The target is a Toprim domain-containing protein from Enterobacterales, possibly a single domain of it: MMSLQEDNYLKYAESVAIRMSPVASTLGIAEGIETALSCKQVYGVNTWSTMNSGHMEKFLTPRGVKHLIIFTDMDWSATGHAAAMKCAHKNLLANNDLDKVSVRWPDFGDFNNLLQNGDQARELTFMKKQRETA

The starting binder is a nanobody (VHH): QLQLQESGPGLVKPSETLSLTCTVSGGSISGFIGLWSWIRQPPGKGLEWIGHINSYENTDYNPSLKNRVTISVDTSKNQFSLKLSSVTAADTAVYYCARTIGIEQRILSRGQGTLVTVSS

This is the structural model for those sequences.
Amino acid sequence: MMSLQEDNYLKYAESVAIRMSPVASTLGIAEGIETALSCKQVYGVNTWSTMNSGHMEKFLTPRGVKHLIIFTDMDWSATGHAAAMKCAHKNLLANNDLDKVSVRWPDFGDFNNLLQNGDQARELTFMKKQRETA
Amino acid sequence: QLQLQESGPGLVKPSETLSLTCTVSGGSISGFIGLWSWIRQPPGKGLEWIGHINSYENTDYNPSLKNRVTISVDTSKNQFSLKLSSVTAADTAVYYCARTIGIEQRILSRGQGTLVTVSS
Repeated sequence: MMSLQEDNYLKYAESVAIRMSPVASTLGIAEGIETALSCKQVYGVNTWSTMNSGHMEKFLTPRGVKHLIIFTDMDWSATGHAAAMKCAHKNLLANNDLDKVSVRWPDFGDFNNLLQNGDQARELTFMKKQRETA
Repeated sequence: QLQLQESGPGLVKPSETLSLTCTVSGGSISGFIGLWSWIRQPPGKGLEWIGHINSYENTDYNPSLKNRVTISVDTSKNQFSLKLSSVTAADTAVYYCARTIGIEQRILSRGQGTLVTVSS
């Protein structure tokens, strides 16, 4: 019964995201597949694609993730940032293994051409209440 | 412009731990892309990747060194460090800190290097 519960968490995550790399204690998500690959290359973070902003809003981490990083593009409409903040909020309140959630975005454009844009990105980090241990 | 500078003892005795620190200036470890890497070049040989750490403290190490290597990062000091335990004369090399990307370890930025000699 407990393995079925844990399988359901992973199955749900895979219903809104493409598992492009193994679950790890630090896990990233991005909307596009190419963006997810770029973030893996430039930050060394296993990153999954949610395919669209609607799926990002619904994303919940599988078990074993301590730090979720939500990569979003800089866009004049702020649609990506809105989805990322909704995702962060949802995961900060959910029953999971997270210690913190971060939202990261480039100064301009997207992560696919970050080297041309000055190879820096901004980050906001939200700490989740730590579990008390003996 | 991003700059990396190695610091640490140039002479280490056999069986002891080699300890180096890389200080990053011109930008923050957490803000820049990259894998914060240690590389070495033994005398007369090519470059050997030791390992890297990202700004989230995830590490990956050269399998031949894995049991002896620890890489750490301190984003508040904008530094990352190497510890290599149980050194022998084979660990004598020029040690570089670097900012790299990708599985191929492409070097974007590199320090000047520091010679570490393992000798009695």

The site combines helical target residues (Gln41 to Tyr43, Leu114, Leu115), strand residues (Thr26, His67, Ile69, Arg104, Ala121 to Glu123) and loop residues (Gly44, Val45, Asp107, Asp119, Gln120). All three binder CDR loops reach it. Numbering is sequential along each chain and follows no antibody scheme.

All structures and outcomes here are computed predictions, not laboratory measurements. Each mutant is made from and compared with the parent sequence, the best design up to that point, and an edit is kept only where stated.

## Mutant 1: position 34

For proline in place of Gly34 in CDR1, the model expects binding to fall sharply. The glycine backbone hydrogen-bonds to the backbone of target Val42, whereas the mutant has no reliable placement. Proline lacks an amide hydrogen and restricts backbone angles, either of which could disrupt this pairing.

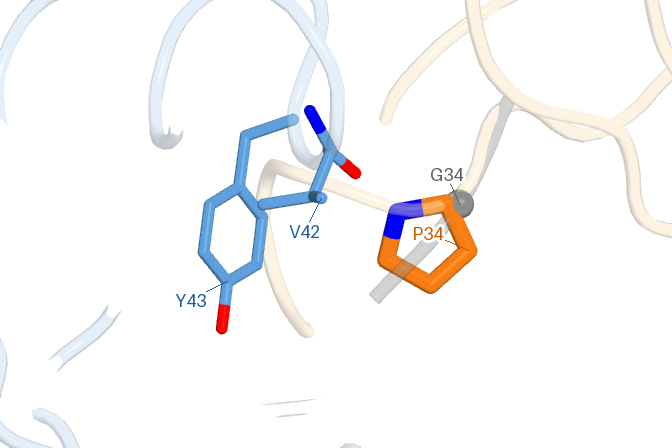
Proline (orange) in place of Gly34 (gray), laid onto the parent pose, with target Val42 and Tyr43 (blue). Dashes in these pictures mark polar contacts in a single prediction; some don't hold up in repeat predictions, and the text doesn't count them.

## Mutant 2: position 31

Arginine in place of Gly31 in CDR1 is predicted to come out ahead of the parent sequence. It keeps the backbone hydrogen bond to target Ala121, adds another to that residue, lies against Gln120 and forms a salt bridge with Asp107. These gains apparently outweigh the nearby positive charge of target Arg122 and the loss of a bond from binder Asn54 to target Gly44. Arg31 is carried forward.

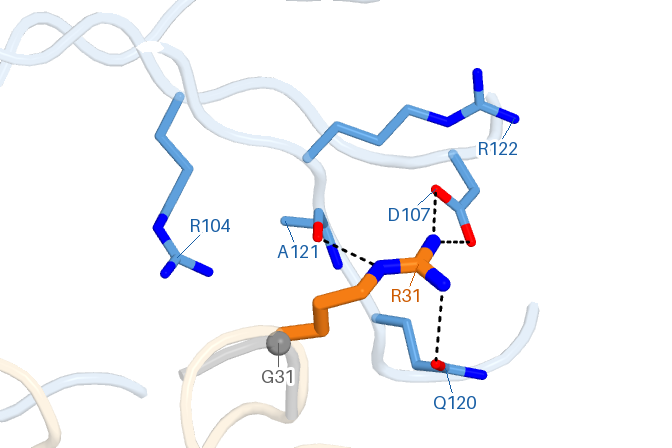
Arginine in place of Gly31, with target Asp107, Gln120, Ala121 and Arg122.

## Mutant 3: position 56

In predicted binding, phenylalanine in place of Tyr56 in CDR2 is a large step backward. The tyrosine rests against target Val45, His67, Ile69 and Glu123, and hydrogen-bonds to Arg104 and Glu123. The mutant cannot be positioned with confidence. Since only the hydroxyl is removed, its hydrogen bonding is probably important.

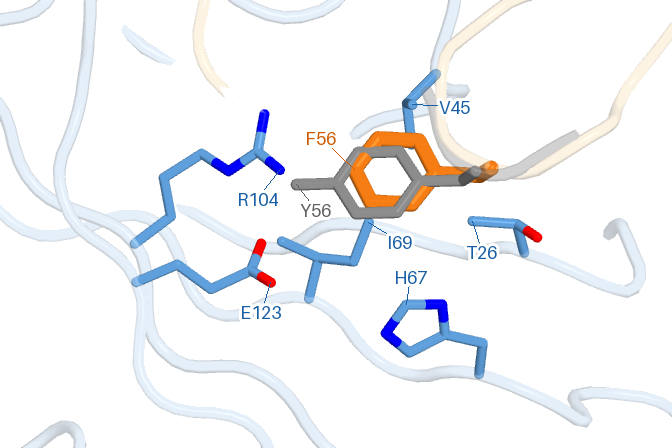
Phenylalanine in place of Tyr56, with target Val45, His67, Ile69, Arg104 and Glu123.

## Mutant 4: position 56

With histidine in place of Tyr56, the model expects much weaker binding, and the complex becomes uncertain. Histidine offers a ring and hydrogen-bonding groups, but may be too short to cover target Val45 and Ile69 while reaching Glu123.

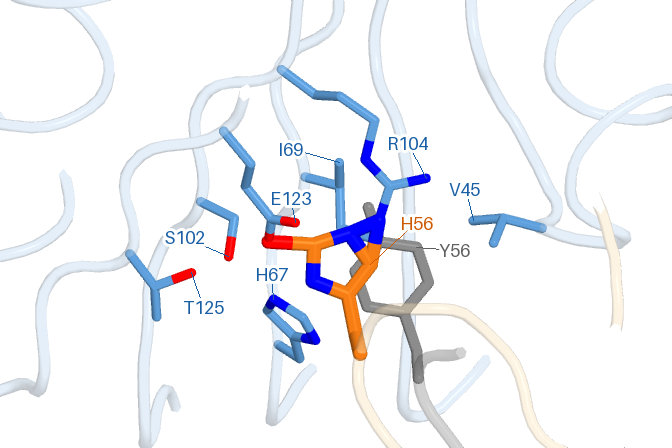
Histidine in place of Tyr56, with target Val45, His67, Ile69 and Glu123.

## Mutant 5: position 56

Glutamine in place of Tyr56 is expected to finish far behind the parent sequence. No dependable binding mode emerges. A flexible amide can form hydrogen bonds, but probably cannot replace the ring's broad contact with target Val45, His67 and Ile69.

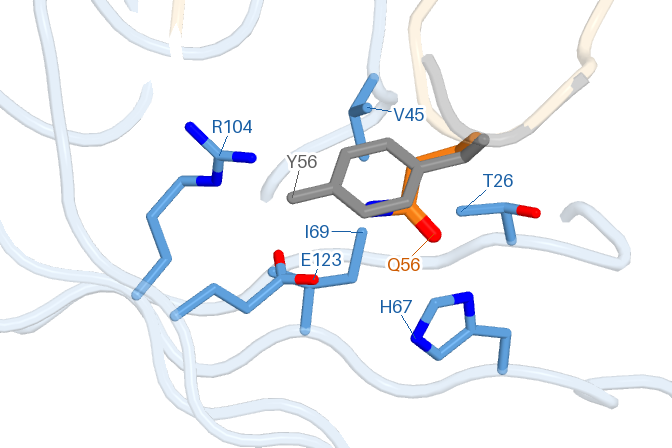
Glutamine in place of Tyr56, laid onto the parent pose, with target Val45, His67, Ile69 and Glu123.

## Mutant 6: position 32

In modelled binding, proline in place of Phe32 in CDR1 is a major setback. Phenylalanine contacts target Asp119 and Gln120, while the mutant's placement is unresolved. Both neighbouring binder residues make backbone hydrogen bonds to the target, so proline may distort a closely fitted segment.

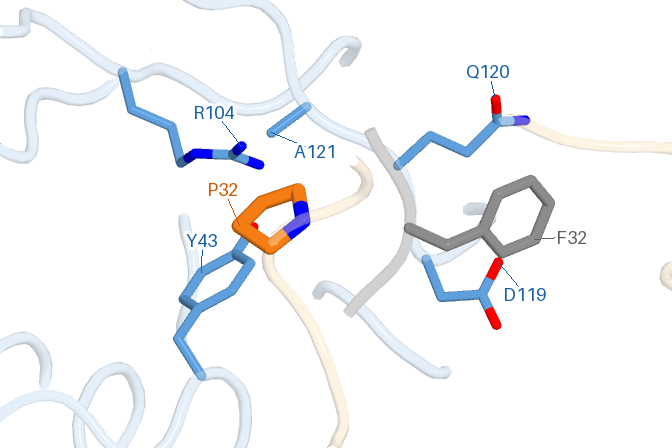
Proline in place of Phe32, laid onto the parent pose, with target Asp119, Gln120 and Ala121.

## Mutant 7: position 33

For arginine in place of Ile33 in CDR1, the model expects binding to drop steeply. Isoleucine sits against target Val42, Tyr43, Leu114, Leu115 and Asp119, and pairs with the Asp119 backbone. The mutant yields no trustworthy complex, plausibly because a long, charged side chain is costly to bury in this mostly hydrophobic patch.

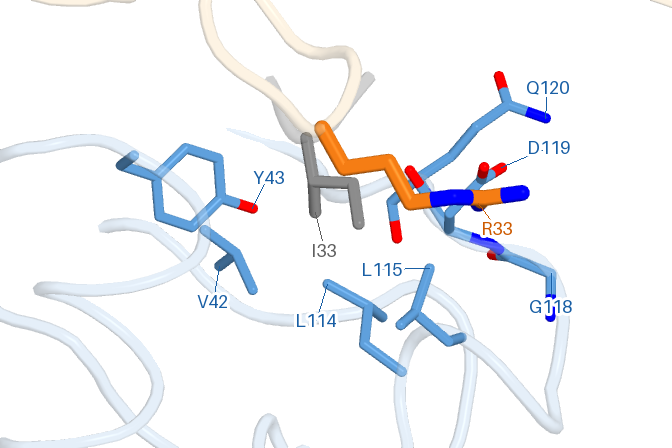
Arginine in place of Ile33, laid onto the parent pose, with target Val42, Tyr43, Leu114 and Leu115.

## Mutant 8: position 32

Tyrosine in place of Phe32 is predicted to come out about level with the parent sequence. The ring still meets target Asp119 and Gln120, and a hydrogen bond to Gln120 appears. That bond may only repay the cost of displacing water. Phe32 stays.

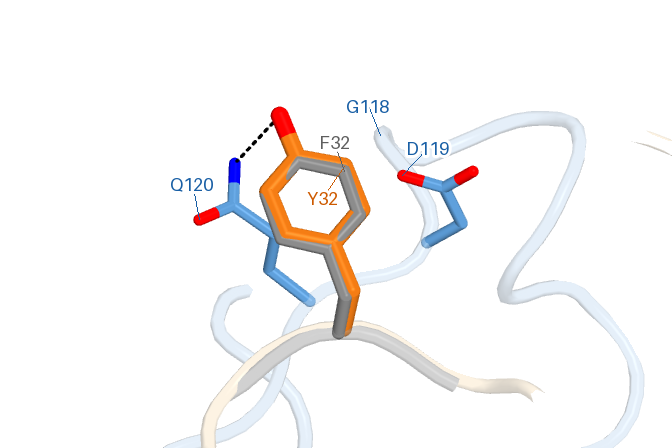
Tyrosine in place of Phe32, with target Gly118, Asp119 and Gln120.

## Mutant 9: position 99

In computed binding, alanine in place of Arg99 in CDR3 is a large loss. Arginine forms a salt bridge with target Asp119, which a methyl group cannot do, and the model no longer places the binder reliably. The charge pair likely helps anchor the interface.

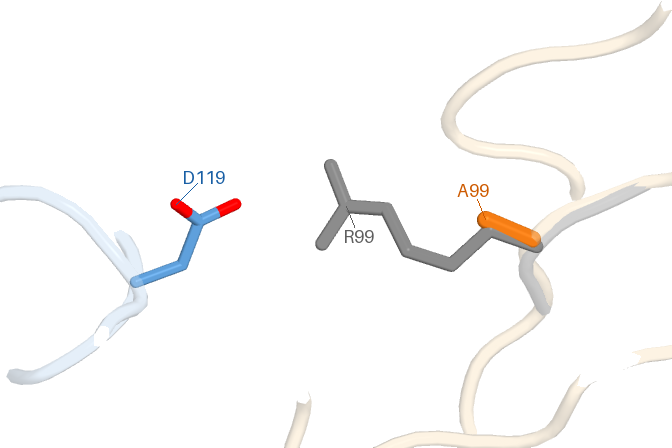
Alanine in place of Arg99, laid onto the parent pose, with target Asp119.

## Mutant 10: position 32

For leucine in place of Phe32, the model expects binding to rise. Leucine touches the same target residues, Asp119 and Gln120, so the contacts do not explain the gain, though an aromatic ring appears unnecessary here. Leu32 joins the parent sequence.

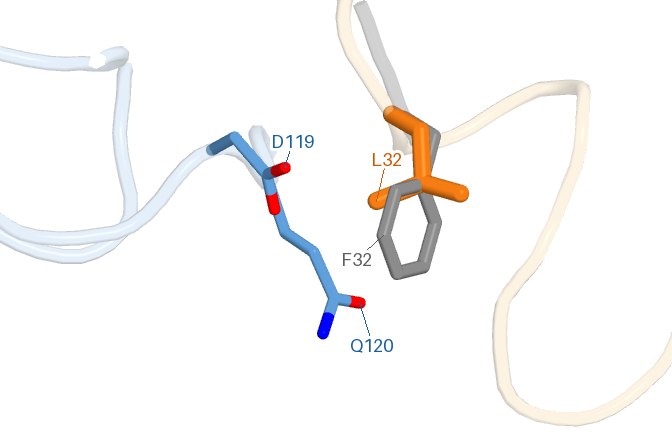
Leucine in place of Phe32, with target Asp119 and Gln120.

## Mutant 11: position 55

Isoleucine in place of Ser55 in CDR2 is expected to finish ahead of the parent sequence. Serine has no consistent partner, whereas isoleucine lies against target Tyr43, a nonpolar contact that plausibly supplies the gain. Elsewhere, binder Asn54 regains its bond to target Gly44, binder Leu32 loses contact with target Asp119, and binder Tyr56 loses its bond to target Arg104. Ile55 is carried forward.

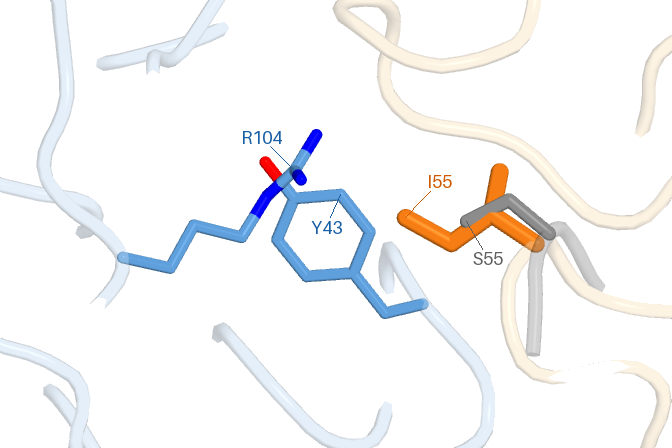
Isoleucine in place of Ser55, with target Tyr43 and Arg104.

## Mutant 12: position 54

In predicted binding, leucine in place of Asn54 in CDR2 is a long step backward. Asparagine hydrogen-bonds to the backbone of target Tyr43 and Gly44; the mutant's arrangement is uncertain. Leucine is similar in size but nonpolar, and would probably leave those backbone groups unsatisfied.

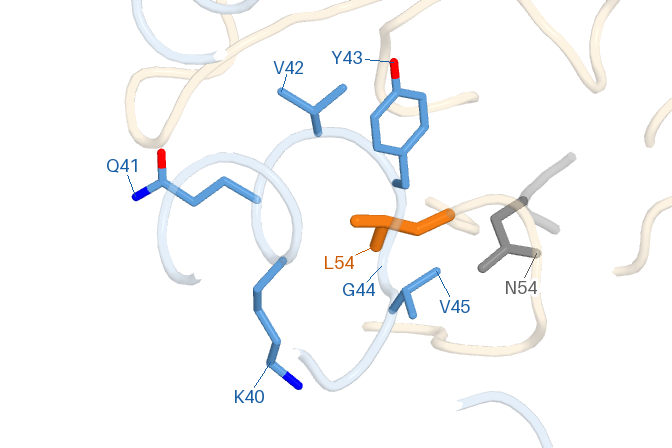
Leucine in place of Asn54, with target Lys40 through Val45.

## Mutant 13: position 55

With lysine in place of Ile55, the model expects binding to fall greatly and finds no convincing complex. Lysine trades the branched nonpolar group against target Tyr43 for a flexible, charged one, which may be poorly tolerated near target Arg104.

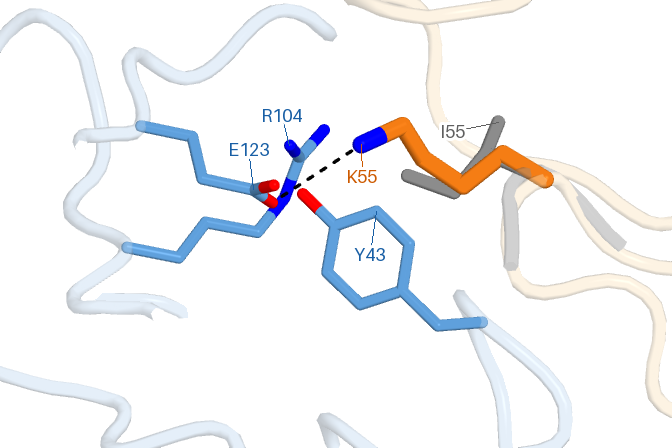
Lysine in place of Ile55, with target Tyr43, Arg104 and Glu123.

## Mutant 14: position 99

Leucine in place of Arg99 is predicted to trail the parent sequence by a wide margin. The salt bridge to target Asp119 again cannot form, and the binding mode is unresolved. Together with the alanine result, this suggests that nonpolar bulk cannot substitute for arginine's charge and reach.

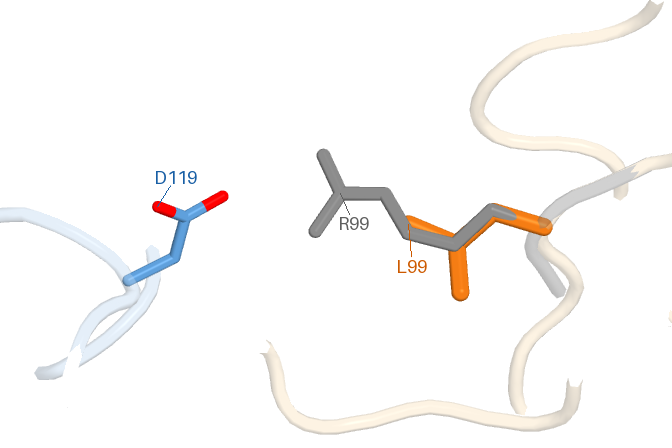
Leucine in place of Arg99, laid onto the parent pose, with target Asp119.

## Mutant 15: position 102

In modelled binding, isoleucine in place of Gly102 in CDR3 is neither a clear gain nor a loss. The backbone bond to target Gln41 persists, the side chain meets target Lys40 and Gln41, and binder Ile103 gains a backbone hydrogen bond to Gln41. Why these additions bring no benefit is unclear. Gly102 stays.

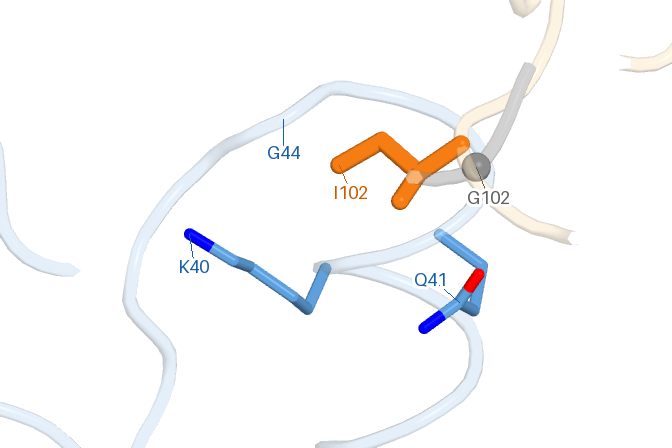
Isoleucine in place of Gly102, with target Lys40, Gln41 and Gly44.

## Mutant 16: position 56

For asparagine in place of Tyr56, the model expects a severe drop in binding. In this parent, tyrosine contacts target Thr26, Val45, His67, Ile69 and Glu123, hydrogen-bonding to the last. The mutant has no credible placement, and its short amide probably supplies neither the surface nor the reach.

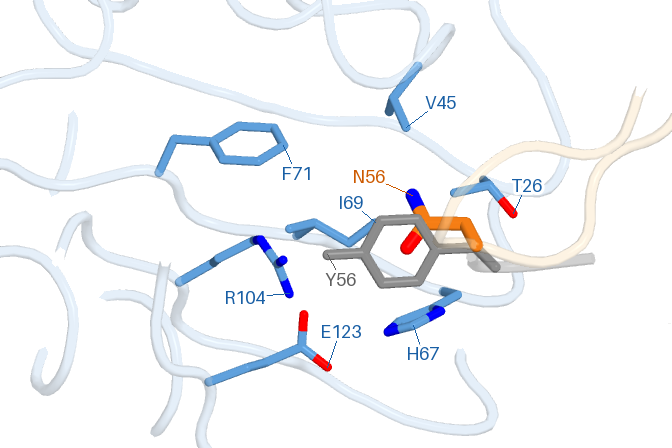
Asparagine in place of Tyr56, laid onto the parent pose, with target Thr26, Val45, His67, Ile69 and Glu123.

## The resulting design

The best design carries Arg31, Leu32 and Ile55. Its interface is modelled with confidence, and its predicted binding is far better than that of the starting nanobody.

Its sequence is: QLQLQESGPGLVKPSETLSLTCTVSGGSISRLIGLWSWIRQPPGKGLEWIGHINIYENTDYNPSLKNRVTISVDTSKNQFSLKLSSVTAADTAVYYCARTIGIEQRILSRGQGTLVTVSS

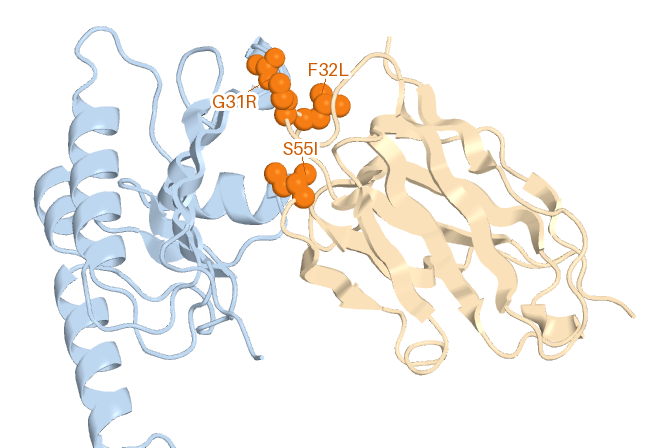
The final complex, with the target pale blue, the binder pale orange, and binder Arg31, Leu32 and Ile55 as orange spheres.

## What the predictions favor

In CDR1, the predictions favor a backbone able to pair with target Ala121, Asp119 and Val42 through binder positions 31, 33 and 34. They prefer arginine at 31 to reach target Asp107, leucine over either aromatic residue examined at 32, and nonpolar isoleucine at 33 against the hydrophobic patch.

In CDR2, they favor asparagine at 54 to bond with the target backbone, a branched hydrophobic residue at 55 against target Tyr43, and tyrosine at 56, where both ring and hydroxyl appear necessary. In CDR3, they favor arginine at 99 opposite target Asp119, while position 102 accepts glycine or isoleucine.

The edits to avoid are proline at 32 or 34, positive charge at 33 or 55, nonpolar replacements at 54 or 99, and partial mimics of Tyr56. Extra contacts alone, as with Tyr32 or Ile102, do not ensure better predicted binding.